The target was the bacterial phosphate-specific transport system accessory protein PhoU: MRNRFDRQLLRLNQEMIDMGSLCEEMITAAAKIVATRDKELMDDIVTMEEEINQKERDIERICMKLLMQQQPVASDLRVISAAMKMVSDMERIGDQACDITGIVKKDAEVLTIRGNTHLDKMAKATISMVSKSIQSFIKQNLVIAHEVIEQDDIVDELFNRVKKETISLIHEDPGKGEECVAIVMIAKYFERIGDHASNIAEWVEFAITGEYKGGSL

The starting design was a 63-residue minibinder: SNEKARELIEFLRELAKKLRRKIRERSGGGDDDDDFSVAQYRFLLRRTEKFKRFEERKLRRNQ

Modelled complex:
Amino acid sequence: MRNRFDRQLLRLNQEMIDMGSLCEEMITAAAKIVATRDKELMDDIVTMEEEINQKERDIERICMKLLMQQQPVASDLRVISAAMKMVSDMERIGDQACDITGIVKKDAEVLTIRGNTHLDKMAKATISMVSKSIQSFIKQNLVIAHEVIEQDDIVDELFNRVKKETISLIHEDPGKGEECVAIVMIAKYFERIGDHASNIAEWVEFAITGEYKGGSL
Amino acid sequence: SNEKARELIEFLRELAKKLRRKIRERSGGGDDDDDFSVAQYRFLLRRTEKFKRFEERKLRRNQ
């Protein structure tokens, strides 16, 4: 019983690592699609979305099997709970990477706006937050989790700068309106991905400490 | 397969019963100082029921 439970916990951890790696691949692909309009990458993201949805289901199955064991201790229950919450956030990250791709497909000419360096910085900061949020779970490291939560402020500030840049561009060239709207929508999806990475870090804090600061369960 | 889906649905039904029992024990004067609260058990029950309903819908579509 205990050895089987411990093996399922190890399998849960490995599946969480694998799903996290897929999330990182999807965001990285979305950022590259924004920069390059790589059509092969656009097809790859669709396949990855199917994979991440299946991973979510597989992880939930493992969690349910662990919950059925006779006497998991409270710390195990917290890890299982956190994992179930985290896979929801990871699936949302995948969905939003696909939504970014959809904007690029629809407005193929939109990404010729020169000098949008804040969008590039925003994408990089968001990828870093997701990577760190997953690392915080793998290592059960509260310091890394708190760093991710604090990093969300950087992403929020970069979003505000993207908004200011696009407003100035519309003023200079009103014909750029649709392009600027697409840029702001892409930036909003990166900001939401950052929010989900912050949520993941808060679930790691819950798993370690028993406290959840993001509100009621 | 449909047989595996039915087995999973039964498993999830039994898990839901276990979780409801845990909730009753804590609501009826159980240990509120435990590291794992009634609200946390309710979250697990909601996710178990959601997953069960998903598998039930999938089974109906395959028939």

The site was largely helical. It offered a nonpolar surface, including target M64, L67, M68, L77 and M84, alongside charged residues such as R57, E60, R61 and R78. The binder's first helix lay against target M64, L67 and M68, while its second made contacts ranging from target R57 to F206 and L217. All structures and outcomes here were computed predictions, not measurements.

The first design combined L8E and F54Y. In the starting binder, the initial incumbent, L8 on the first helix only grazed target R61, and F54 on the second rested against target R57. With both mutations made, binding was predicted to be far better. The pose shifted: E8 formed a salt bridge with R61, Y54 added a hydrogen bond to R57, and binder F51 reached target E60. Giving the arginines polar partners probably helped, though neither mutation could be credited alone. Both were carried forward.

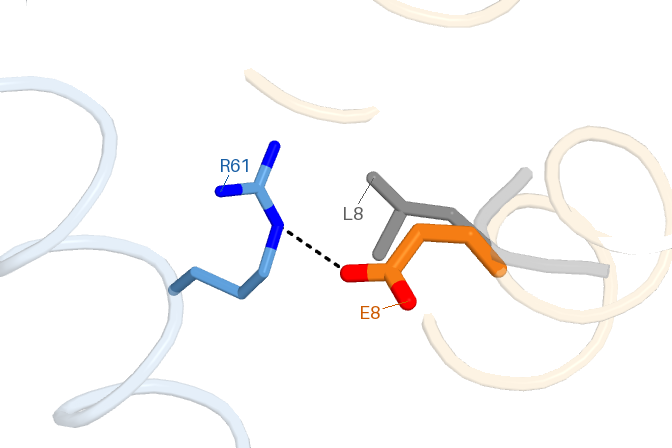
L8E beside target R61, with the old side chain in gray, the new one in orange and target residues in blue. Each close-up shows one of several predicted models, with close polar atoms joined by dashes; only those that persist from model to model count as bonds in the text.

F36Q replaced a second-helix phenylalanine that lay against target L77 and R78. The modelled complex was tighter than the incumbent's, and the mutation was kept. Q36 instead met target F206 and hydrogen-bonded to the backbone of G210, while binder K22 gained a hydrogen bond to target Q71. An amide can satisfy exposed loop backbone as a phenyl ring cannot, which may explain the gain.

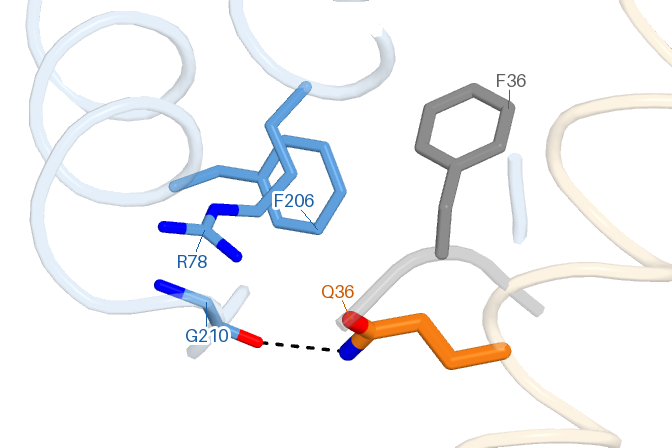
F36Q with target R78, F206 and G210, the old binder laid onto the new pose.

Next came E8Y with Y41V. E8 held the salt bridge to target R61, and Y41 on the second helix touched target L77. This pair was flagged as probably far looser than the incumbent and was dropped. The binder adopted a different pose, with Y8 against target R78, S81, W203 and F206, and V41 against M68. Losing a charge pair and an aromatic contact together may have undermined the earlier arrangement.

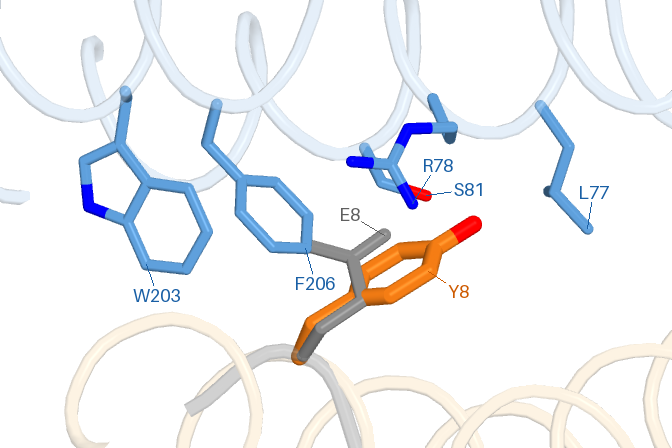
E8Y with target L77, R78, S81, W203 and F206, the old binder laid onto the new pose.

L12M and K18V both altered the first helix, where L12 touched target M64 and K18 hydrogen-bonded to the backbone of target L67 and M68. The variant was expected to bind less avidly, so the incumbent stayed. M12 still touched M64, and V18 lay against M68 without the hydrogen bonds. Valine's side chain cannot donate to backbone carbonyls, a plausible cause, although the methionine may have contributed.

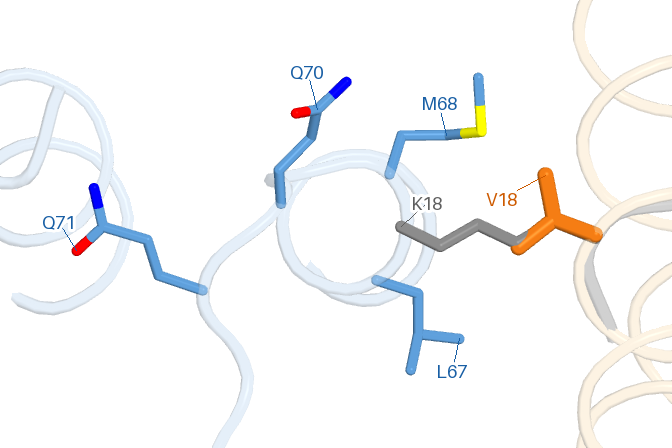
K18V with target L67, M68, Q70 and Q71.

Another design paired L15S with Q40N. L15 on the first helix nestled among target M64, L67 and M68. Q40 on the second touched target L77, R78, F206 and L217 and hydrogen-bonded to S81. In the computational screen, the pair was predicted to weaken binding greatly and was discarded. The binder could not be placed reliably, so there were no new contacts to read. Shortening both side chains, and making one polar, probably removed too much packing.

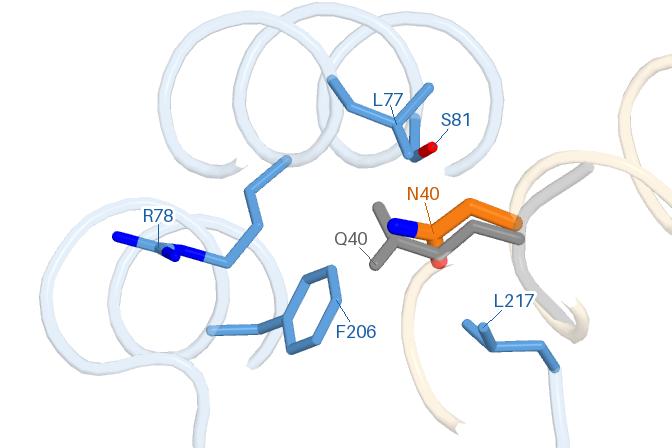
Q40N with target L77, R78, S81, F206 and L217, the variant laid onto the earlier design's pose.

E8D and F11E changed the binder's partner for target R61 and a first-helix ring that covered target M64, K65 and M68. For this variant, computed affinity fell far below the incumbent's, and neither mutation was retained. D8 preserved the salt bridge, but E11 touched only M68. Putting a carboxylate on a methionine-rich surface seemed the likelier fault, though it was not tested alone.

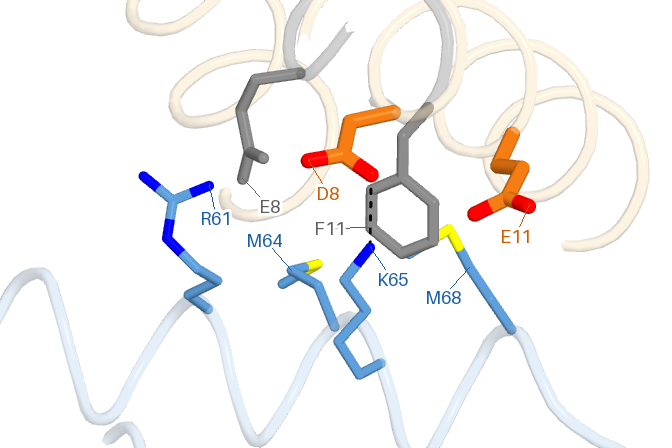
F11E and E8D with target R61, M64, K65 and M68.

Y54Q replaced the binder tyrosine, which by now rested against target R57 without its earlier hydrogen bond. With this mutation made, binding was predicted to be poorer, and tyrosine stayed. Q54 found no lasting contact, binder R47 lost its hydrogen bond to target S88, and binder F51 parted from target R61. A broad aromatic face apparently suited R57 better than a flexible amide did.

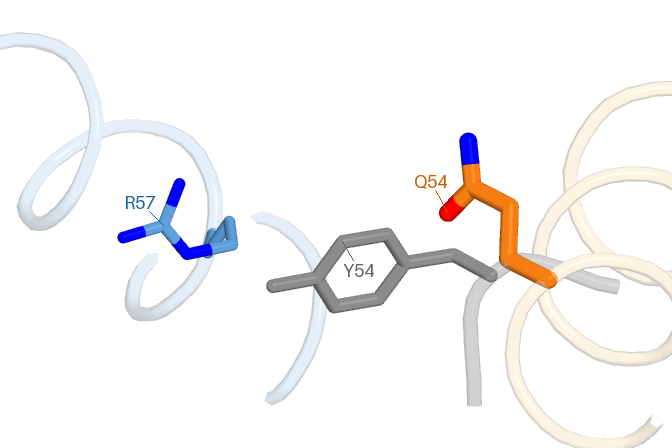
Y54Q with target R57.

Y41R changed the binder tyrosine lying against target L77. The resulting complex was modelled as less tight than the incumbent's and was set aside. R41 still touched L77, but binder K22 lost target Q71, and binder Q40 lost target L217. A ring may be a better neighbour for leucine than a charged side chain, though the contacts did not settle the cause.

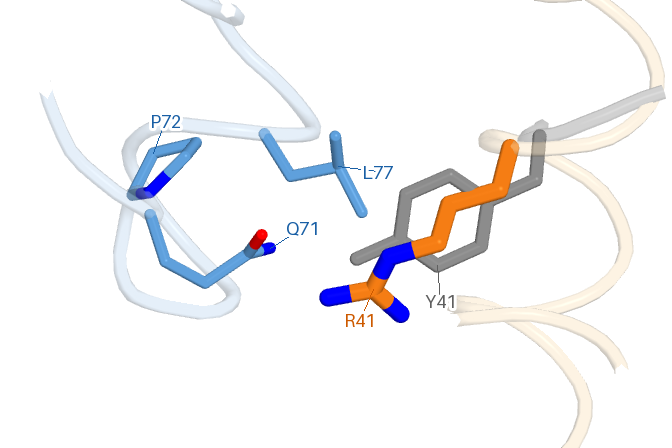
Y41R with target Q71, P72 and L77.

L44E altered a second-helix leucine that touched target L67. The prediction flagged it as probably far looser than the incumbent, and it was rejected. No dependable pose emerged. Burying a carboxylate on a nonpolar surface strips away its water without supplying a partner, the likely reason that this single mutation cost so much.

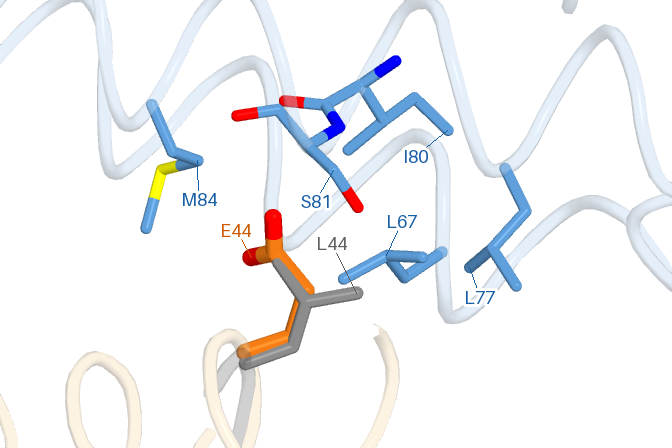
L44E with target L67, L77, I80, S81 and M84, the variant laid onto the earlier design's pose.

Q40L and E55M came together on the second helix. Q40 hydrogen-bonded to target S81 amid L77, R78, F206 and L217, while E55 formed a salt bridge with target R61. The variant was expected to bind more avidly and became the incumbent. L40 lay against L77, R78 and F206, M55 only brushed R61, and binder R47 gained a hydrogen bond to the backbone of target M84. Leucine plausibly suited its largely nonpolar surroundings, but the two mutations' shares could not be separated.

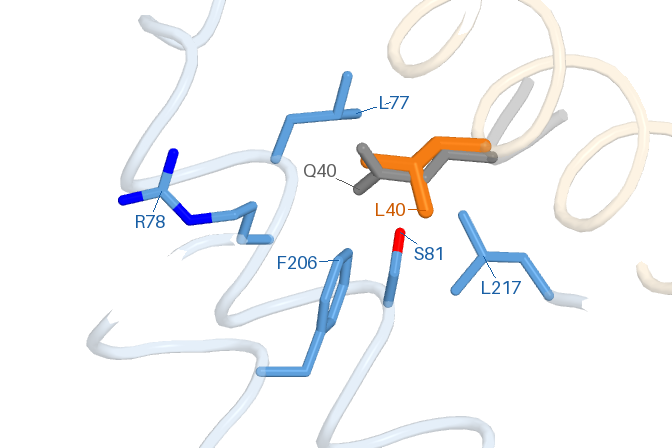
Q40L with target L77, R78, S81, F206 and L217.

E14R reversed the charge of a first-helix residue that scarcely reached target M68. The screen predicted essentially unchanged binding, so the incumbent stood. R14 settled against M68, while binder R47 lost its backbone hydrogen bond to target M84. The position seemed peripheral enough to accept either charge.

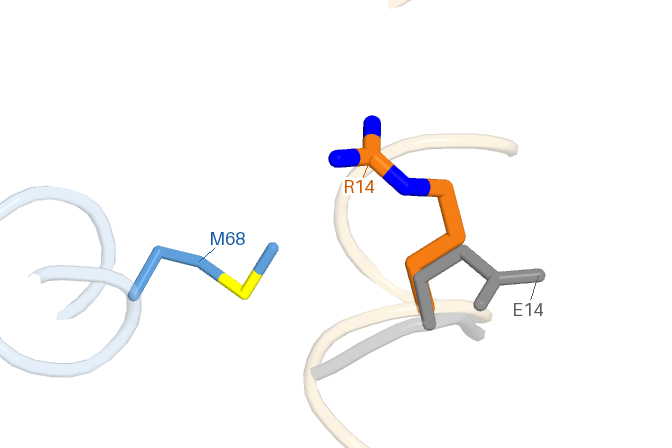
E14R with target M68.

R47K changed a second-helix arginine that formed a salt bridge with target E60 and hydrogen-bonded to S88 and the backbone of M84. The variant's computed affinity roughly matched the incumbent's, and arginine was retained. K47 kept the salt bridge and the packing against M84 but neither hydrogen bond, suggesting that charge and reach mattered more than those bonds.

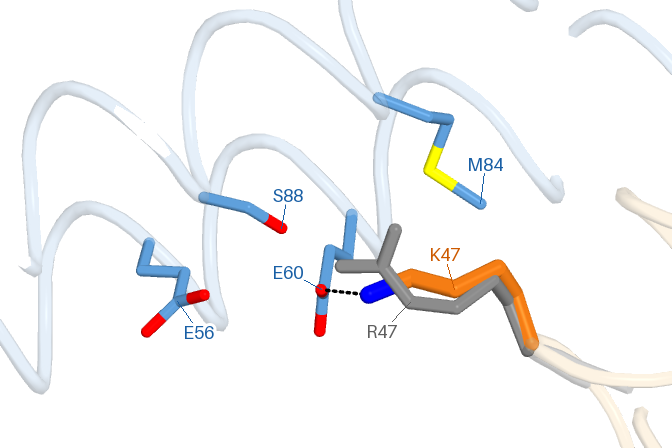
R47K with target E56, E60, M84 and S88.

N2I and E49Q, one on each binder helix, replaced residues with no persistent target contact. With both made, predicted binding was comparable, and neither was adopted. The new side chains also stayed clear of the target, which probably explained the indifference.

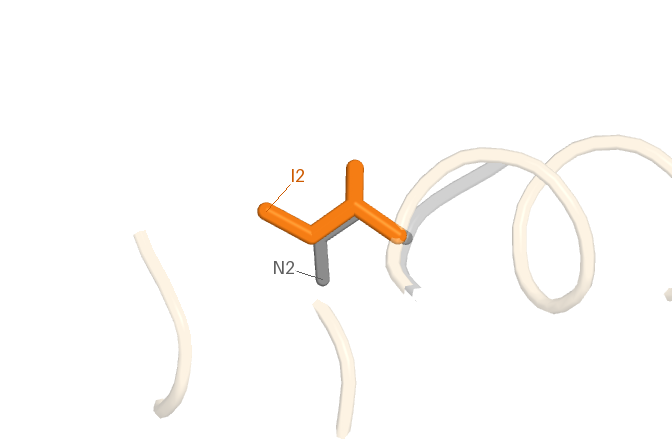
N2I, with no target residue close enough to be drawn.

K22L replaced the first-helix lysine that hydrogen-bonded to target Q71. The modelled complex was about as tight as that of the incumbent, which remained in place. L22 rested against Q71, and binder L40 and L44 picked up target S81 and M84, respectively. Either the hydrogen bond was worth little or the added packing made up for it.

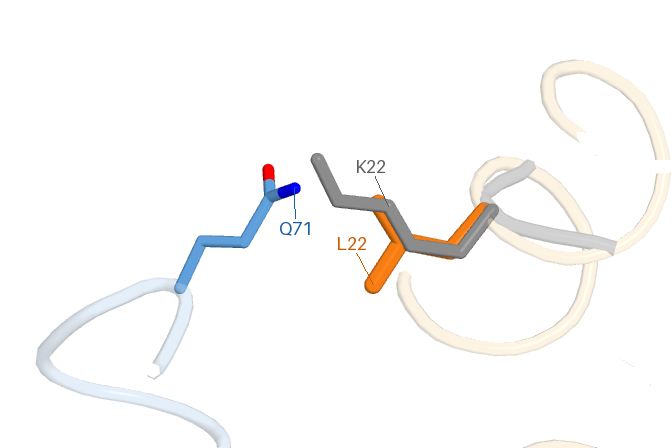
K22L with target Q71.

S37D changed a second-helix serine that had no stable contact with the target. It was flagged as probably looser than the incumbent in the prediction and was not kept. D37 touched target L77, while binder L40 lost target R78. A charge beside the target leucine may have disturbed nearby packing, so a new contact need not be a helpful one.

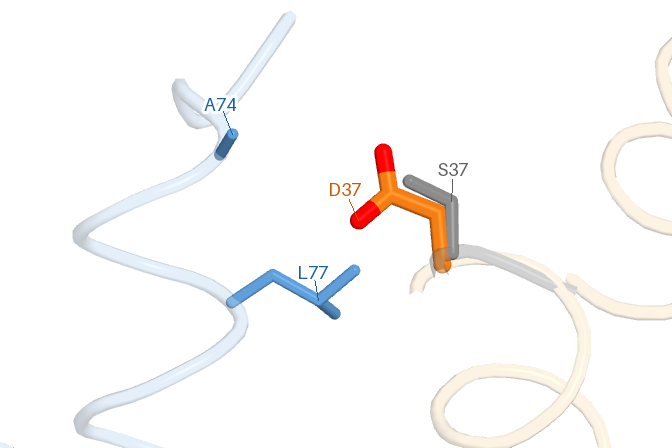
S37D with target A74 and L77.

The best design overall carried L8E, F36Q, Q40L, F54Y and E55M. It had a confidently modelled interface and was predicted to bind far better than the start: SNEKAREEIEFLRELAKKLRRKIRERSGGGDDDDDQSVALYRFLLRRTEKFKRYMERKLRRNQ

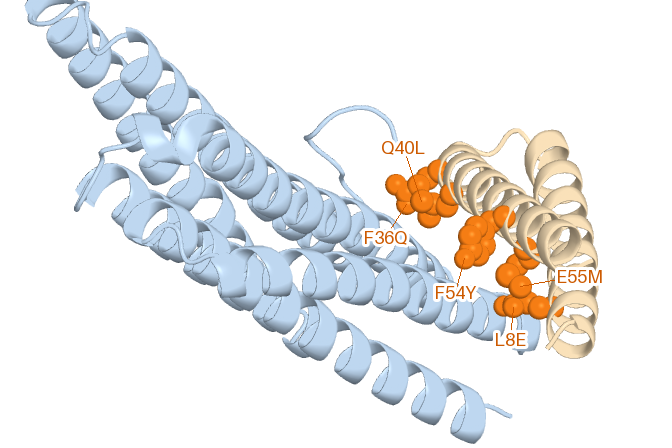
The whole final complex, with the target in pale blue, the binder in pale orange and side chains that differ from the start as orange spheres.

Against this target, the predictions favored a nonpolar core: binder F11, L15 and L44 over target M64, L67 and M68, with binder L40 and Y41 beside target L77. Binder F43 and F51 also packed in the interface but were never varied. Around that core, the favored designs had glutamate at binder position 8 for target R61, lysine at 18 for the backbone of target L67 and M68, glutamine at 36 for the backbone of target G210, a positive charge at 47 for target E60, and an aromatic ring at 54 for target R57. The evidence for positions 8, 11, 15, 18 and 40 came only from paired mutations.

Binder positions 2, 14, 22 and 49 tolerated the changes tried. The predictions disfavored acids at 37 and 44, arginine at 41 and glutamine at 54, and, with less certain attribution, an acid at 11 or shorter side chains at 15 and 18.